Design review of a minibinder against a DUF1102 domain

The site on this DUF1102 domain-containing protein from Natrialbaceae posed a mixed chemical problem. An exposed strand edge offered backbone hydrogen bonds, and the loops around it set aromatic and aliphatic side chains among small, polar and acidic ones. A binder had to cover the nonpolar surface without stranding the polar groups. All structures and binding outcomes here were computed, and none was measured.

Target sequence: MKRRSVLVSLGTIVAGGGAALGTGAFSSVEAERTVTVETAGDANAFLALTPASGASDYVDDTGDTIVIDISGNSEGATGVNQNSLTSFDALVTVTNQGTNDVDSVTLTIQGDNGEGELLTPNPTSFGDGDFPDNGDASVLAPGETVSFGLEIELRADQINDTVAAYDNGDIDSANFEPTILIEATTA

Starting 64-residue minibinder: LIINKKYKYTEKERAIFEKIVSPYKGLNATHYEPVTLNGKETEARFDIKDGKLTEVYLPESFYQ

Folding the sequences together gives this model.
């Protein structure tokens, strides 16, 4: 069953995410494919999180935490396709709204269901040389921004079948409750 | 697997590839997905800028 659609789709153009030929049942049920973004400890006091340019349909900043929702867009397209690897360049913008330079930002995936096997922040850290070069690329100065995205790995030859958040090339929404935890240090 | 050979797709193929990338409207992304082209299975790379498909790449093995 797994990967069978790739082998039996000879002579047609078939998207990998439609390996089961675009199952309409998935589109008729709201599947929870949200990622919560949180800042750790003292970082709450000086980091502001906003949707990156172009990401406002996918990133909800109206609550106390920011939420990334890649379940679909406003035009009815479904979210990330099955058996794919997708790397978004920028979804969330991080702003230093404090008074001190920030010299490290680290992003990790948290979740109890192996969500970290599917998700990787893009990038996983900002350090020396990664910040805006407005005179000093070793720090994120007050008022400066960086943006991060997300990599989503659903290819069946890359994900262990025992990962609870994963089912046959797709996110298992009943077991998908990831958080991106942002940690930062000041200089 | 290195997927870096530009693929010149037909008008019919473009319509299908644009459906593949349609969930990413407004976003910059790199997307990899298996497809079948002319009866041959391959993994394709799709480059997306501002939600629009800009390039499709296939591995060297597709051309062998």

In the starting model, binder residues 28 to 32 ran along target residues L85 to D89, while the end of the binder's first helix and the following loop faced target Y58, F88 and the N73 to G79 loop. Each step made replacements in the parent sequence, meaning the best design up to that point.

Carrying K25R/L27M, the binder was predicted to bind far more weakly than the parent sequence. Loop residue K25 had formed a salt bridge with target E75 and a backbone hydrogen bond to Y58, whereas arginine only grazed A77. L27 had nestled against target A55, Y58, F88 and L91, but methionine reached just A55 and F88, and the binder shifted. Keeping charge and hydrophobicity was apparently not enough, though either replacement could have been responsible.

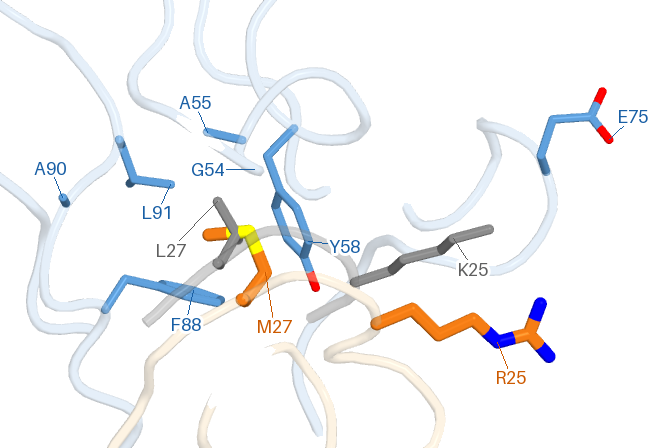
K25R/L27M near target A55, Y58, E75, F88 and L91, with old side chains gray, new ones orange and target residues blue. Each close-up shows one of several predicted models, with close polar atoms joined by dashes; the discussion ignores those that don't recur across predictions.

With E13S/P23E in place, predicted binding was much weaker. In the binder's helix, serine gave up E13's contact with target I13. Glutamate at 23 hydrogen-bonded to the backbone of target G79 but lost proline's backbone bond to Y58. The binder moved, and its K25 parted from target E75. Adding an acid near an already acidic loop may have contributed.

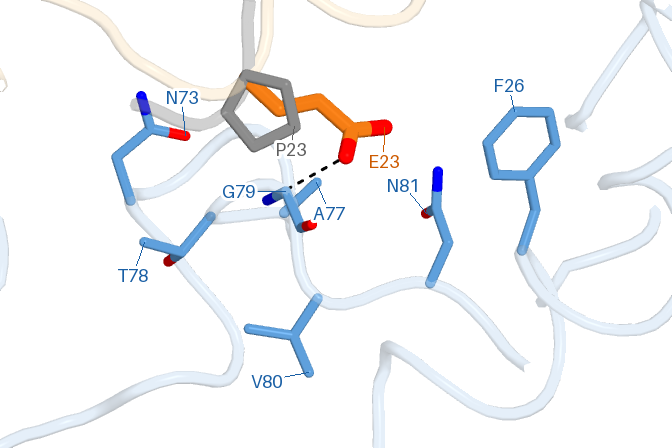
P23E beside target N73, A77, T78 and G79.

When E43V was introduced, modelled binding was greatly weakened. E43, on the binder's second strand, had formed a salt bridge with target R155, while valine, short and uncharged, made no lasting contact. Losing a polar partner for that arginine was a plausible contributor.

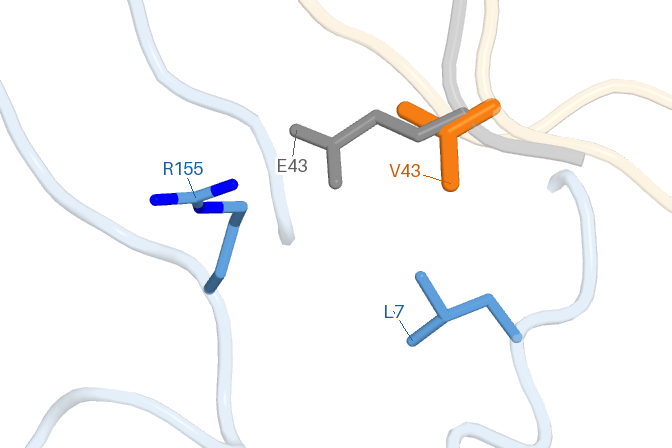
E43V with target L7 and R155.

Carrying G39S, the binder was essentially unchanged in predicted binding. Neither residue at this loop position engaged the target consistently, and the accompanying loss of contact between binder P23 and target T78 had no evident cost. The parent sequence was retained.

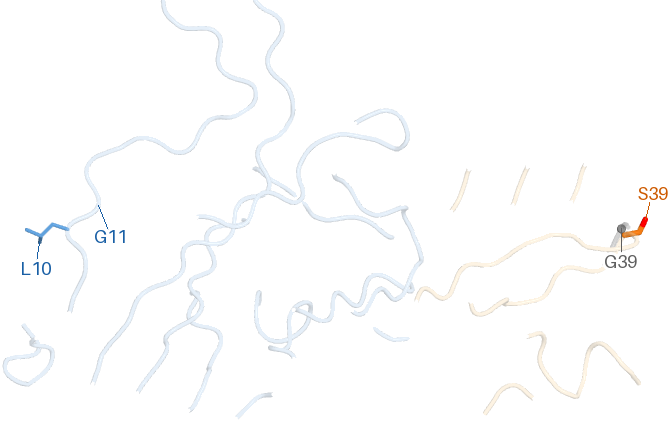
G39S with target L10 and G11.

With G26L/V35M in place, computed binding was far weaker. Binder loop residue G26 had brushed target S53 and G54, and strand residue V35 had brushed V14. The variant could not be placed reliably on the target, so its contacts offered no explanation. Leucine may have crowded the loop or disfavored a backbone shape that glycine allowed.

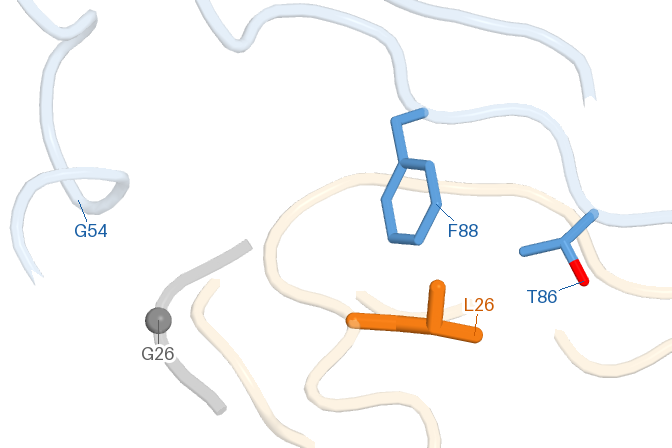
G26L laid onto the earlier pose, with target G54, T86 and F88.

When Y32Q was introduced, predicted binding stayed about the same, and the parent sequence was again kept. Glutamine preserved the binder strand's backbone hydrogen bond with target L85 but not tyrosine's packing against it, suggesting that the ring was dispensable. Binder E33 picked up contact with target S84. The salt bridge from binder E43 to target R155 also disappeared, so its loss alone could not fully explain the E43V result.

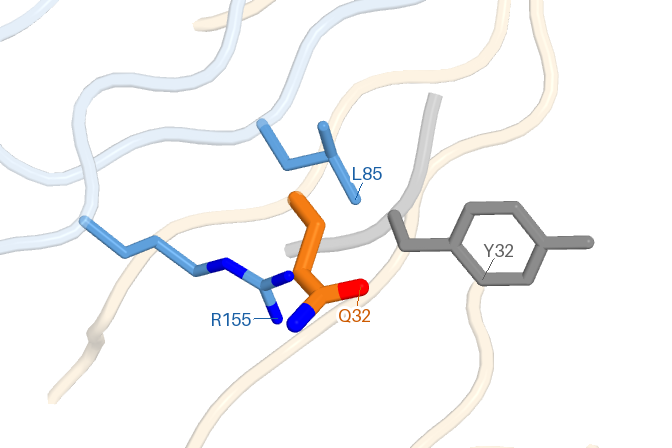
Y32Q with target L85 and R155.

Carrying Y24N/E43Q, the binder was impaired in predicted binding. Y24, at the helix end, had covered target T86 and F88, whereas the smaller, polar asparagine reached only F88. Glutamine at 43 kept a hydrogen bond to target R155 without the charge pairing. The binder also shifted, separating its K25 from target E75, and the cost could not be assigned to either replacement.

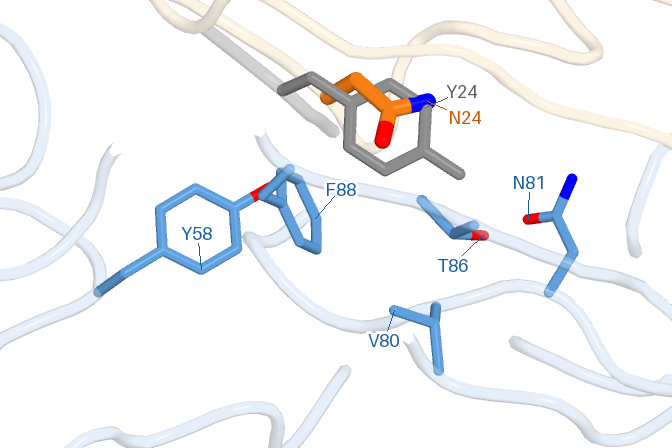
Y24N with target Y58, T86 and F88.

With L27N/N28D in place, modelled binding was much weaker. Asparagine at binder position 27 still met target Y58 and F88 and bonded to the A90 backbone, but lost A55 and L91. Aspartate at 28 kept the backbone bond with target D89 while bringing two negative charges together. Poorer hydrophobic filling and repulsion were both plausible causes, and new contacts from binder Y24 and T36 did not compensate.

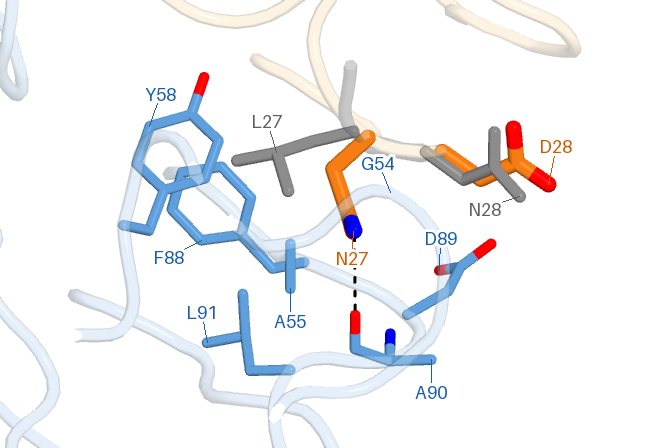
L27N/N28D with target A55, Y58, F88, D89, A90 and L91.

When N28S was introduced, predicted binding improved, and this variant became the parent sequence. Serine in the binder loop made the same backbone bond and packing contact with target D89 as asparagine had. The binder shifted and lost the hydrogen bond from its S22 to target N73. These contacts did not explain the gain, although a smaller neutral side chain may have fitted more easily beside the aspartate.

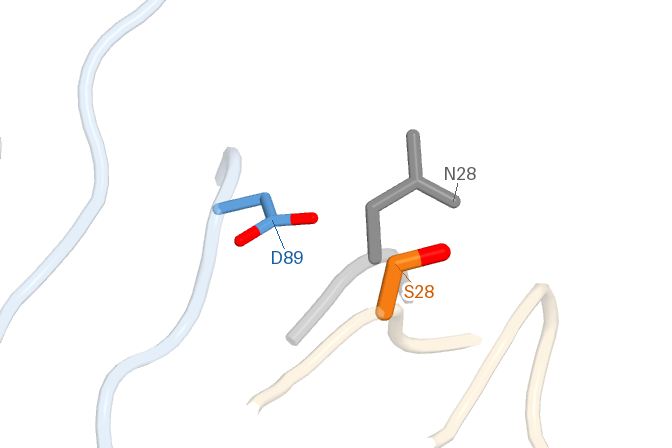
N28S beside target D89.

Carrying P23N/Y24F, the binder was improved in predicted binding, and both replacements were carried forward alongside N28S. In the parent sequence, P23 had held only its backbone bond to target Y58. Asparagine kept this, lay against A77 and G79, and hydrogen-bonded to the T78 and G79 backbone, as suited an amide facing an open loop. Phenylalanine covered target T86 and F88 just as tyrosine had. In the adjusted pose, binder S22 regained target N73, binder K25 paired with target D57, and binder P34 met target N83. The new bonds from N23 offered a likely explanation, but neither replacement was tested alone.

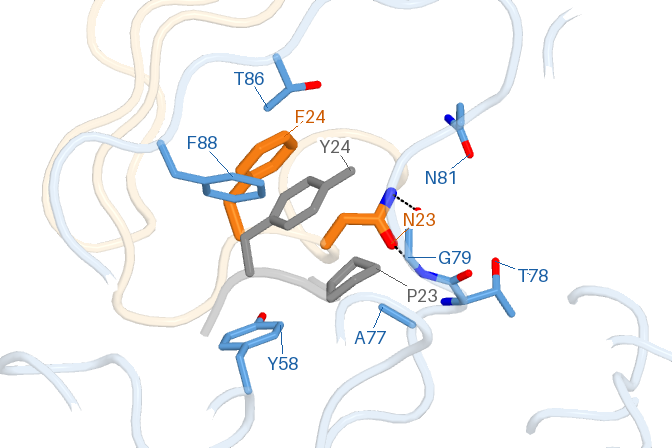
P23N/Y24F with target Y58, A77, T78, G79, T86 and F88.

With S22R/T30D in place, predicted binding was far weaker than for the new parent sequence. Binder helix residue S22 and strand residue T30 had made backbone hydrogen bonds to target N73 and S87, respectively. No dependable pose emerged for the variant. Arginine's bulk or aspartate's poor strand preference might have disturbed these attachments.

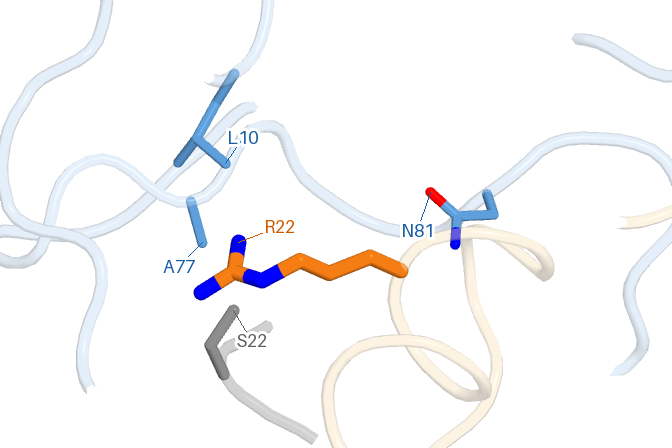
S22R laid onto the earlier pose, with target L10, A77 and N81.

When F24V was introduced, modelled binding was weakened. Valine kept contact with target F88 but lost T86. The binder shifted, gaining contacts with target N81 while losing the bond from its N23 to target T78 and the salt bridge from its K25 to target D57. This single replacement suggested that position 24 needed the reach of a ring as well as hydrophobicity.

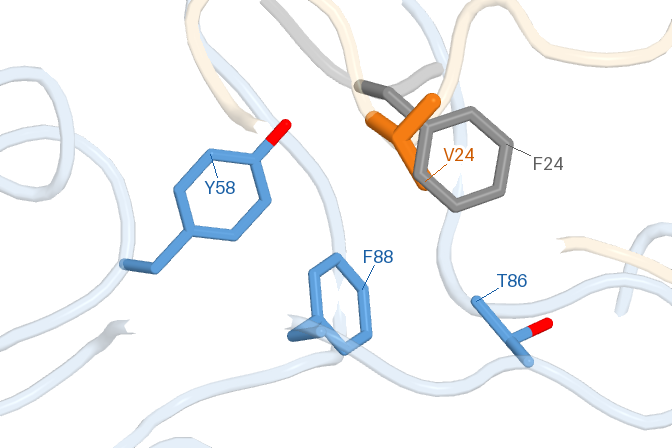
F24V with target Y58, T86 and F88, the old binder laid onto the new pose.

Carrying F24A/A29R, the binder was severely impaired in predicted binding. Alanine at 24 touched target Y58 and F88 but left T86. Arginine on the binder strand still met target F88, putting a long, charged side chain where a methyl group had been. The binder moved, and its K25 lost the salt bridge to target D57. Ring removal probably hurt again, while arginine's share remained unknown.

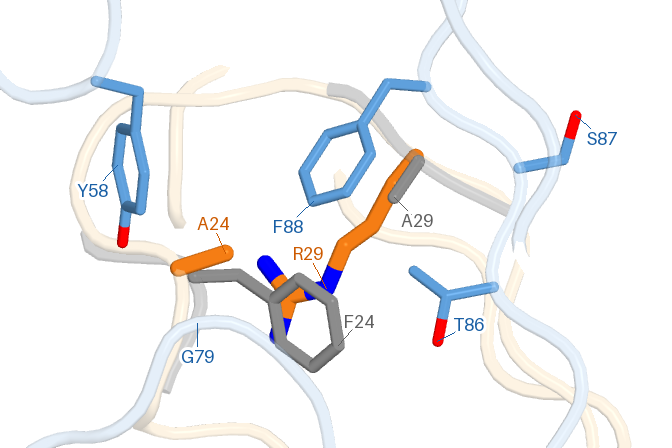
F24A/A29R with target Y58, T86, S87 and F88, the old binder laid onto the new pose.

With N23P/S28N in place, restoring the starting residues at both positions, predicted binding was weaker. Proline still lay against target A77 and G79 but could not donate hydrogen bonds to the T78 and G79 backbone. Position 28 kept its contacts with target D89, while binder K25 lost target D57 as the pose changed. The result supported N23 and S28 as a pair.

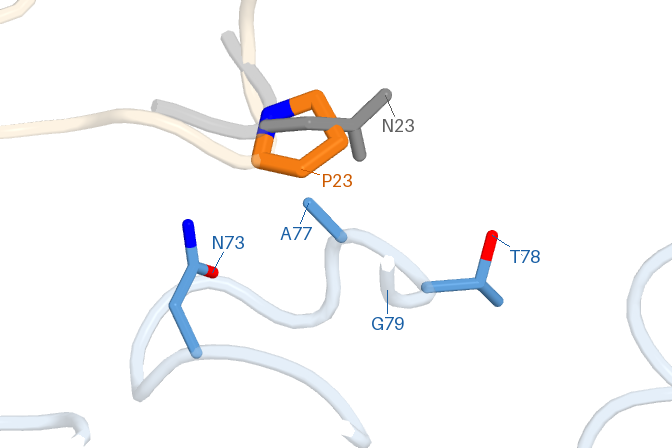
N23P with target N73, A77, T78 and G79, the old binder laid onto the new pose.

When K19W/S28Y was introduced, computed binding was greatly weakened. Binder helix residue K19 had made no persistent target contact, and S28 had sat against target D89. The variant's placement was too uncertain to interpret. Crowding by tyrosine would fit a preference for a small residue at 28, but tryptophan could also have been the cause.

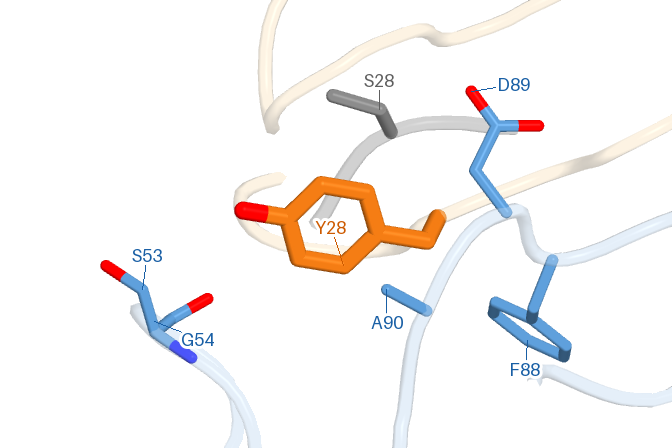
S28Y laid onto the earlier pose, with target G54, F88, D89 and A90.

The best design overall carried P23N/Y24F/N28S. It had a confidently modelled interface and was predicted to bind far better than the starting design.

Final sequence: LIINKKYKYTEKERAIFEKIVSNFKGLSATHYEPVTLNGKETEARFDIKDGKLTEVYLPESFYQ

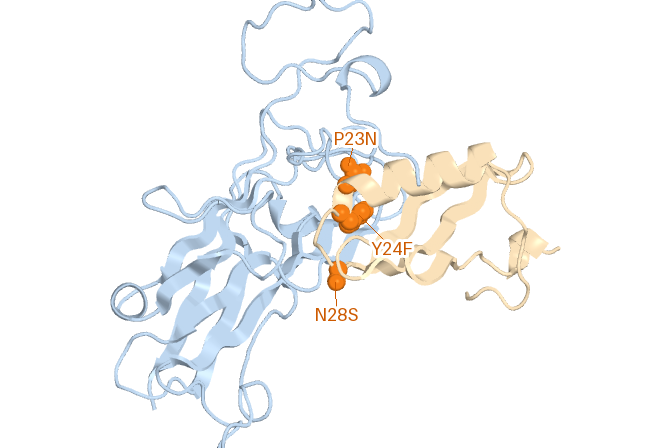
The whole final complex, with the target pale blue, the binder pale orange and side chains that differ from the start as orange spheres.

For this target, the predictions favored backbone pairing from binder positions 28, 30 and 32 to target D89, S87 and L85, beside a hydrophobic group built around target F88. That group called for an aromatic ring at binder position 24 and was best modelled with leucine at 27 and alanine at 29. Around it, the predictions favored small, neutral serine at 28, asparagine at 23 to bond with the target's loop backbone, lysine at 25 between target D57 and E75, and glutamate at 43 facing target R155. Binder positions 32 and 39 each tolerated the replacement tried. The clearest things to avoid were shrinking the ring at 24 and placing valine at 43. On the less certain evidence of paired replacements, the predictions also disfavored acids at 23, 28 or 30, added bulk at 22, 26, 28 or 29, and even conservative changes at 25 and 27.